The target was a bacterial DUF309 domain-containing protein.

Target sequence: MPYKGIFSPSHEQIAAACLKPLHPEAERGLRLYNQAKYFQAHEALENAWHAEQEPDRRLYQGILQAGIAFMHARNGYANGVFSMYARCRRWLAPWPDHCRTIDLGKLKSDLRVLVDSVTTLGPNHIQELDPNLFTKISRV

Starting minibinder sequence: MKKEEVVKLLKEIKEKLEKLVEGKVTFSEAYALVVKVKNAVKNEKAKAAKQALDVVLHIKSAVIDSEEEAKGDFGWIKKGIKAAEELIKKIES

A model of the two together, with the target as the first chain:
Amino acid sequence: MPYKGIFSPSHEQIAAACLKPLHPEAERGLRLYNQAKYFQAHEALENAWHAEQEPDRRLYQGILQAGIAFMHARNGYANGVFSMYARCRRWLAPWPDHCRTIDLGKLKSDLRVLVDSVTTLGPNHIQELDPNLFTKISRV
Amino acid sequence: MKKEEVVKLLKEIKEKLEKLVEGKVTFSEAYALVVKVKNAVKNEKAKAAKQALDVVLHIKSAVIDSEEEAKGDFGWIKKGIKAAEELIKKIES
């Protein structure tokens, strides 16, 4: 089924998915993410993505793509930041602010602030990003 | 890893993605090559290899999402081709 910006699981599907525990590889991925080990975090979250079915797997896909956006920002690859943001926001949009003990609201907000900062600085100045923009994922 | 090897890997990805757009290879075949190149560059210290890893992760995500989104649109795949082309030119200049 194509997802041309239309990833719209039902409210019942979202509610059921958010009550489930994090996959153990997603737990490991979040710990790595919070150590700023974004490449390793994406590999762990990808393992969790492979183990899940629709729509649940898109939660992990959105989080891993957010981590790659932060990796691209750290590495000065501005076009990668913009591409990853566009992709992960579609996967993250239907999920509520709190899901599987993750503060997704904060993650979405922190990612948007990062992207706004890259936009404001311009691609030639991405090395000037405030290091405080590289926030951690919060649990609730 | 030598920058000539990085360019060769990027050209292989570019060519595979072009074939994907033309319907000549499957998403699974394209994904396999992308993962192979990711693994070849992920631990390399050379600047070109580190730049390639960023582009390859961008492309890997594009291949995954394009298979799920809209196979006929290929918008994300074409952005991946352009990213590979731009990095090849940067390395060779």

All structures and effects on binding were computed rather than measured.

The first candidate swapped D to W at position 54, in the binder's third helix, and A to D at position 70, in the following loop. D54 had hydrogen-bonded to target H72 and N75 and rested against Y77, whereas A70 had no stable contact. The calculation strongly disfavored the pair, and no reliable complex emerged. Replacing a small hydrogen-bond acceptor with a bulky ring may have been responsible, but the swaps were not separated.

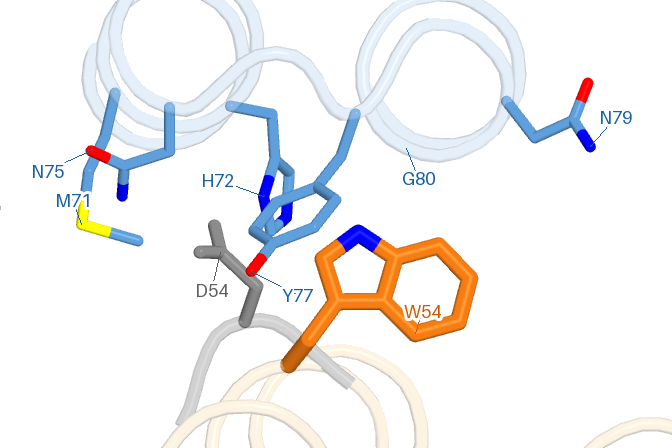
D to W at position 54 near target H72, N75 and Y77, with the old side chain gray, the new one orange and target residues blue. Dashes in these pictures mark polar contacts in a single prediction; a bond that most other predictions lack is treated as absent in the text.

Next came D to W at position 65, in the third helix. The aspartate had hydrogen-bonded to target Q61 and Q65, formed a salt bridge with R87 and touched W91. The modelled interaction got weaker. Tryptophan lay against target R87, R90 and W91, but this packing apparently did not repay the lost polar bonds.

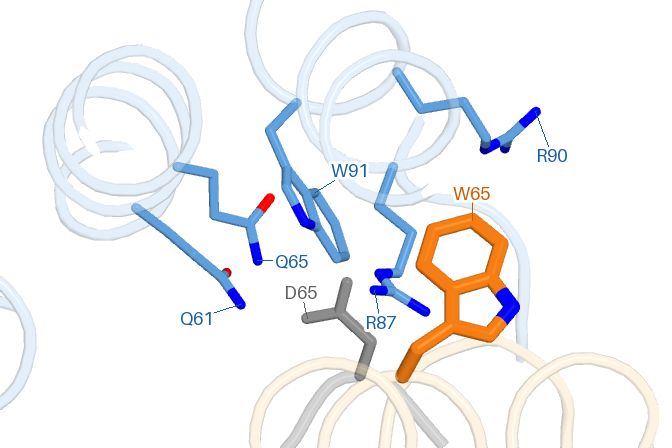
D to W at position 65 among target Q61, Q65, R87 and W91.

Swapping I to G at position 64 removed a third-helix side chain that had leaned on target W49. Predicted binding was essentially unchanged, and the parent sequence was kept. Glycine made no lasting contact, and binder K60 lost its hydrogen bond to target H42, suggesting that neither interaction was critical here.

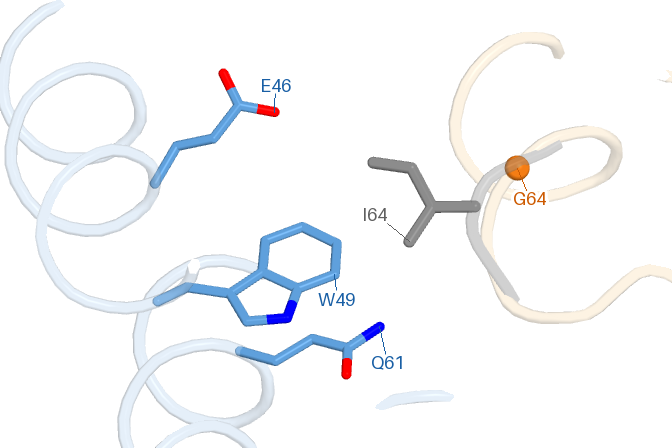
I to G at position 64 beside target W49 and Q61.

Another candidate combined D to N at position 65 with E to M at position 69, late in the third helix. D65 had formed salt bridges with target R87, and E69 with R90, while also touching Y3. The pair was predicted to improve binding and became the parent sequence. N65 kept the hydrogen bond to target Q65 and packed against R87, while M69 lay along R90. Binder L57 reached target I68, binder H58 and E68 gained hydrogen bonds to target R87 and the K4 backbone, respectively, and binder S61 lost its bond to R87. A subtly different seating may have outweighed the lost salt bridges.

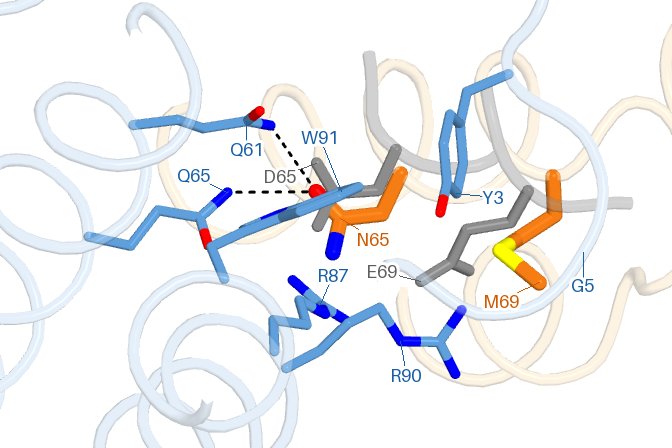
D to N at position 65 and E to M at position 69, with target Q65, R87, R90 and W91.

M to E at position 69 then replaced the methionine lying on target R90, leaving N65 in place. This was predicted to impair binding severely, with no dependable binding mode. N65 alone therefore did not account for the preceding gain. The contacts offered no explanation, as glutamate had paired with R90 in the starting design.

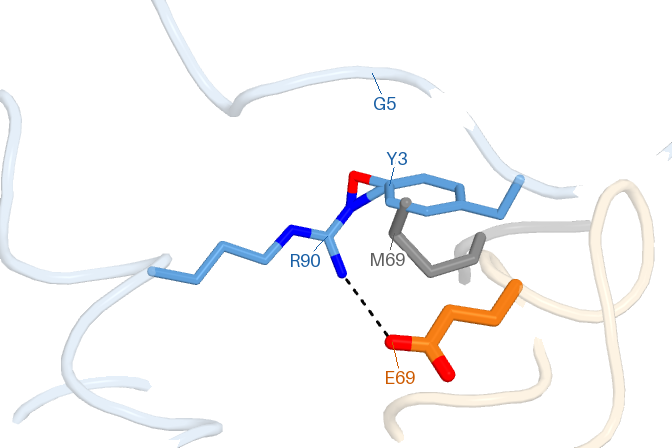
M to E at position 69 near target Y3 and R90.

H to Y at position 58 altered a third-helix residue that had hydrogen-bonded to target Y77, S83 and R87. The modelled interaction became much weaker. Tyrosine touched Y77, G80, S83 and R87 and kept the S83 bond and a backbone bond with R87, but lost the other hydrogen bonds. Binder D54 also lost contact with target Y77. The larger ring probably fitted this polar site less well than histidine, whose ring can both donate and accept hydrogen bonds.

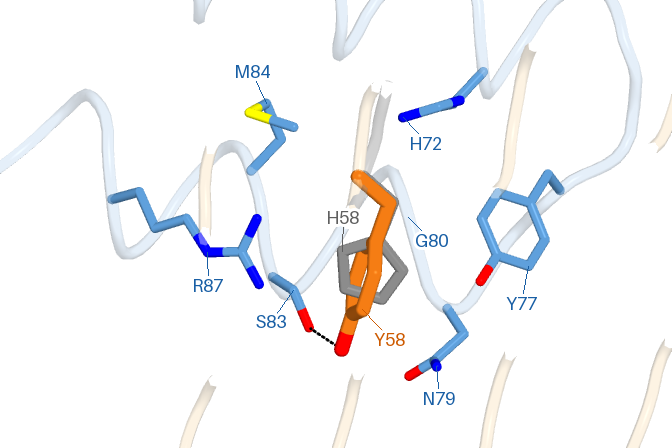
H to Y at position 58 among target Y77, G80, S83 and R87.

The swap of A to Q at position 62 lengthened a third-helix side chain that had only grazed target R87. It was heavily disfavored by the calculation, which could not place the binder with confidence. Glutamine may have crowded the arginine, which neighboring binder residues also contacted.

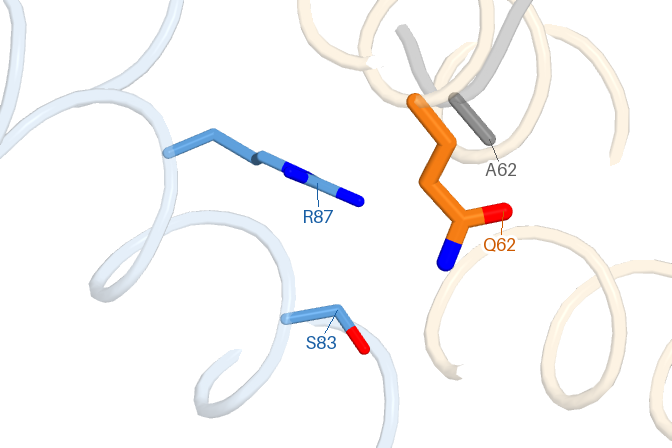
A to Q at position 62 next to target S83 and R87.

In the following candidate, L to F at position 57 changed a third-helix residue nestled against target F39, I68 and M71. Predicted binding diminished sharply, and no convincing complex formed. Although phenylalanine is also hydrophobic, its rigid ring was probably too large for this patch.

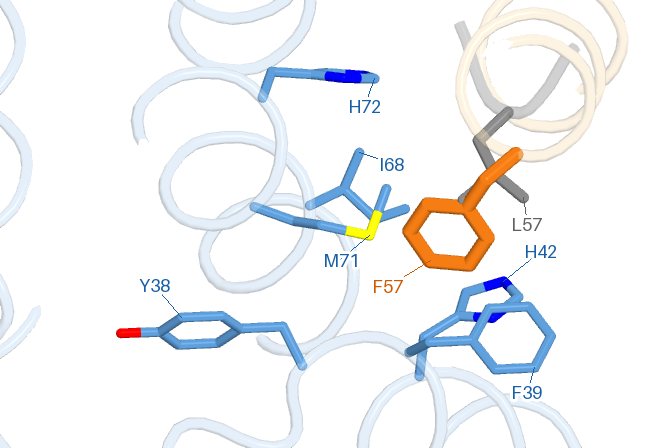
L to F at position 57 facing target F39, I68 and M71.

L to R at position 57 was paired with E to Y at position 68, late in the same helix. The leucine had occupied the hydrophobic patch. E68 had formed a salt bridge with target R58, a hydrogen bond with Q61 and backbone bonds with Y3 and K4. The calculation strongly disfavored this candidate and left its placement uncertain. Either burying a charge or removing the salt bridge could have contributed.

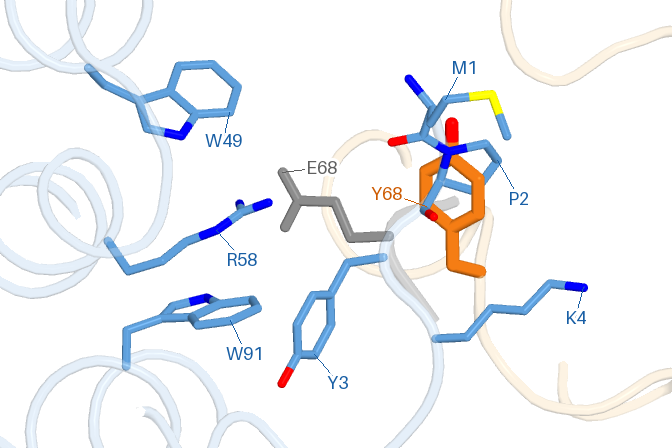
E to Y at position 68, overlaid on the parent's pose, near target Y3, K4 and R58.

A further candidate joined L to N at position 57 with H to Y at position 58, replacing the residues that met target F39, I68 and M71 and target Y77, S83 and R87, respectively. The modelled interaction was far weaker, without a trustworthy pose. Polar asparagine seemed ill-suited to the hydrophobic patch, but the tyrosine had already been costly alone.

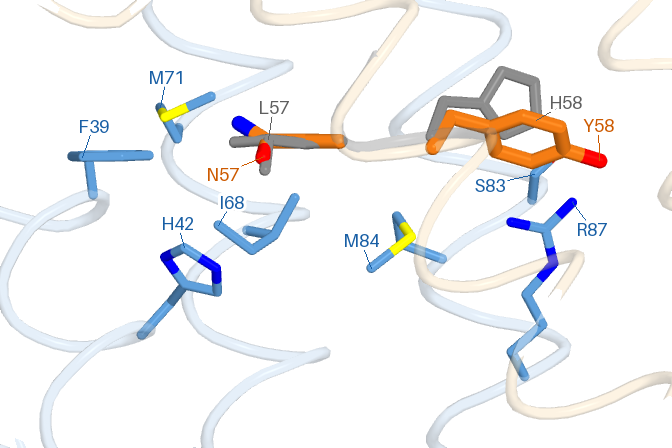
L to N at position 57 and H to Y at position 58, overlaid on the parent's pose, with target F39, M71, S83 and R87.

L to F at position 57 was also combined with E to R at position 86, in the fourth helix. L57 had rested on the hydrophobic patch, while E86 had scarcely reached target N79. A large loss of binding was predicted, and no settled complex was found. The phenylalanine could have sufficed to explain this, so little was learned about position 86.

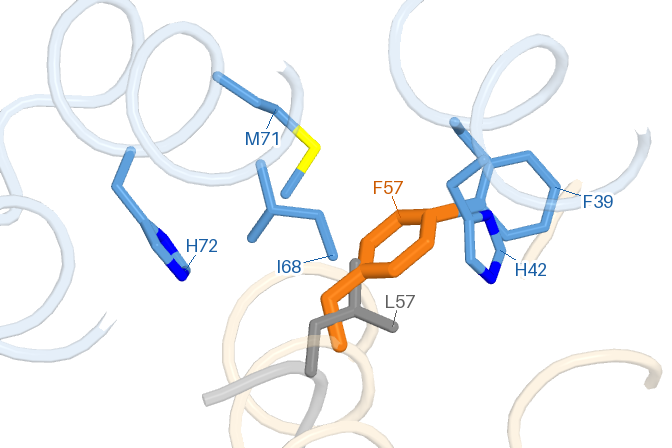
L to F at position 57 beside target F39, H42, I68 and M71.

The next swaps were A to L at position 62, which had brushed target R87, and E to W at position 68, which had bonded to target R58, Q61, Y3 and K4. Together they were predicted to diminish binding greatly, and no reliable contacts could be assigned. Crowding near R87 and loss of the acidic partner for R58 were both plausible causes.

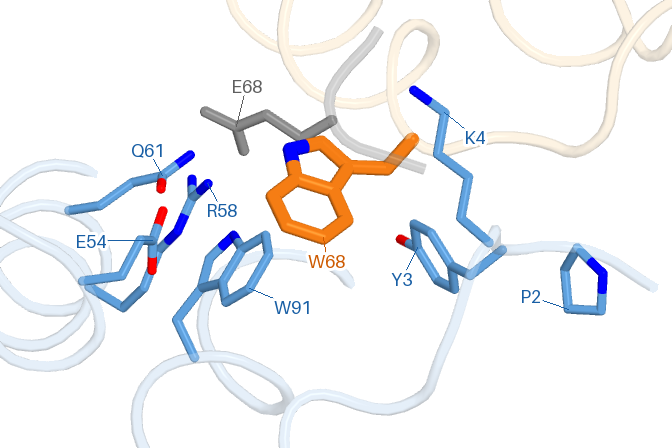
E to W at position 68 near target Y3, K4, R58 and Q61.

D to V at position 54 was tested with W to N at position 76, in the fourth helix. D54 had hydrogen-bonded to target H72 and N75, and W76 had covered target S83, A86 and R87. The calculation disfavored the combination by a wide margin and gave no credible pose. Valine's side chain cannot form hydrogen bonds and asparagine offers little packing surface, so either swap might have been damaging.

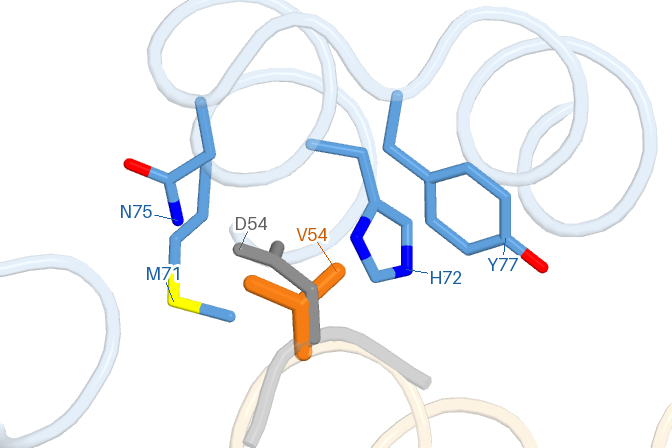
D to V at position 54 among target M71, H72, N75 and Y77.

E to L at position 68 replaced only the glutamate that had engaged target R58 and Q61. The modelled interaction weakened drastically, and the binder's position became uncertain. Together with the tyrosine and tryptophan candidates, this suggested a need for an acidic side chain near target R58.

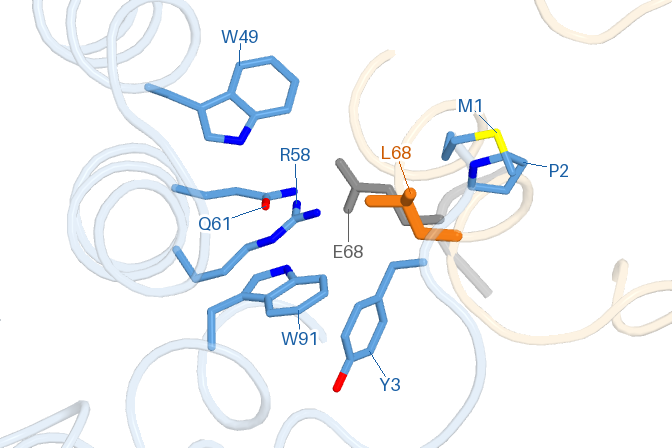
E to L at position 68, overlaid on the parent's pose, near target W49, R58, Q61 and W91.

A to G at position 70 trimmed a loop residue that now packed against target K4. The swap was predicted to boost binding and was carried into the parent sequence. Glycine itself only skimmed target Y3. Binder K38 gained a salt bridge with target E46, binder S61 bonded to target R87 instead of Q65, and binder I64 reached target Q61, while the L57 contact with target I68 and the E68 backbone bond to target K4 disappeared. A more flexible loop may have let the helix settle differently.

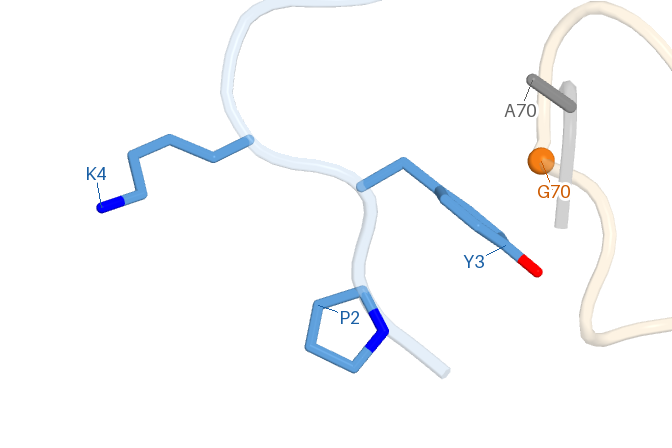
A to G at position 70 beside target P2, Y3 and K4.

I to K at position 64 changed a residue that by then touched target W49, Q61 and W91. The calculation strongly disfavored it and produced no well-defined complex. Because glycine had been tolerated earlier, a charge placed among the tryptophans was a likelier cause than lost packing alone.

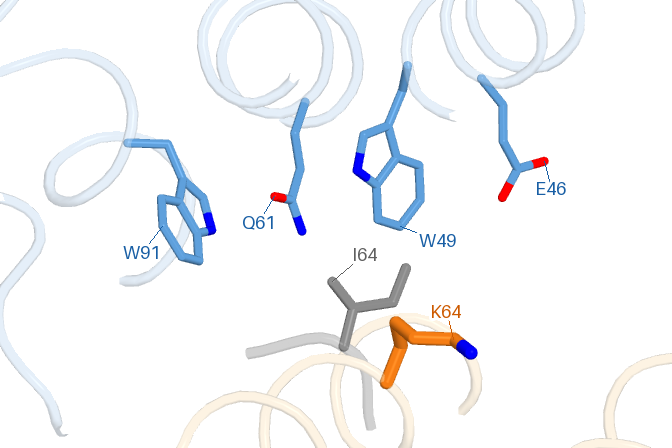
I to K at position 64 among target W49, Q61 and W91.

With G to F at position 70, an aromatic ring replaced the loop glycine that had lightly touched target Y3. This was predicted to impair binding substantially, and no dependable arrangement emerged. The loop may have needed glycine's flexibility or lacked room for a ring.

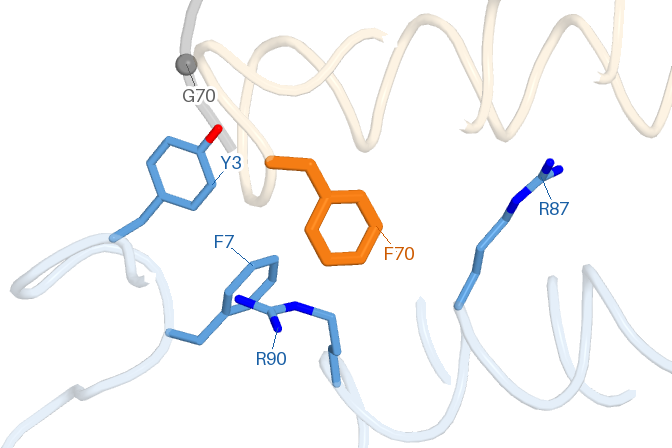
G to F at position 70, overlaid on the parent's pose, near target Y3, F7 and R90.

M to E at position 69 was then applied to the parent sequence containing G70, where methionine made only glancing contact with target Y3. The modelled interaction got stronger, and the swap was kept. Glutamate packed against target R90, where its charge was complementary, although no salt bridge was seen from this position. The same swap had been strongly disfavored beside A70, so its effect depended on the neighboring residue, perhaps through loop flexibility.

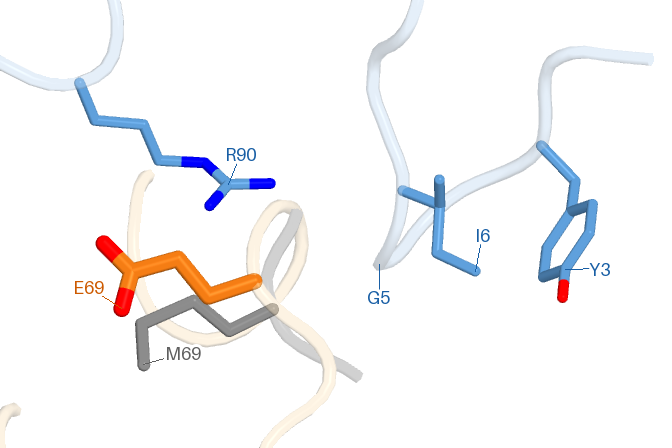
M to E at position 69 near target Y3, G5, I6 and R90.

This candidate was the best overall, with a confidently modelled interface and much stronger predicted binding than the starting design. It differed from the start only by D to N at position 65 and A to G at position 70.

Final sequence: MKKEEVVKLLKEIKEKLEKLVEGKVTFSEAYALVVKVKNAVKNEKAKAAKQALDVVLHIKSAVINSEEEGKGDFGWIKKGIKAAEELIKKIES

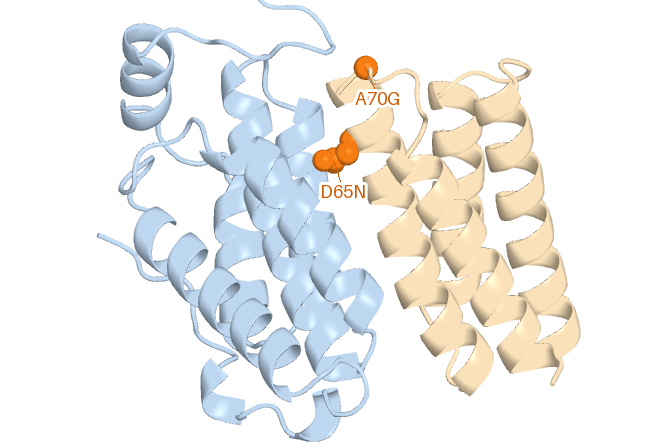
The final complex, with the target pale blue, the binder pale orange and side chains differing from the start shown as orange spheres.

Overall, the predictions favored an interface carried by the binder's third helix. The clearest preferences were for leucine at position 57 against target F39 and M71, histidine at 58 bonding to target Y77, S83 and R87, and glutamate at 68, which finally formed salt bridges with target R58 and R90. Position 65 suited a compact polar residue, with asparagine bonding to target Q65, W91 and the R87 backbone. Small residues were favored at 62 and 70, and glutamate at 69 was preferred to methionine only alongside G70.

Binder D54, bonded to target H72 and N75, and binder W76, lying on target A86 and R87, appeared worth keeping, although neither was changed alone. Second-helix K38 and K42 complemented target E43 and E46 but were not varied. The calculations argued against aromatic replacements at 57, 58, 65 and 70, a longer side chain at 62, lysine at 64 and loss of the acid at 68.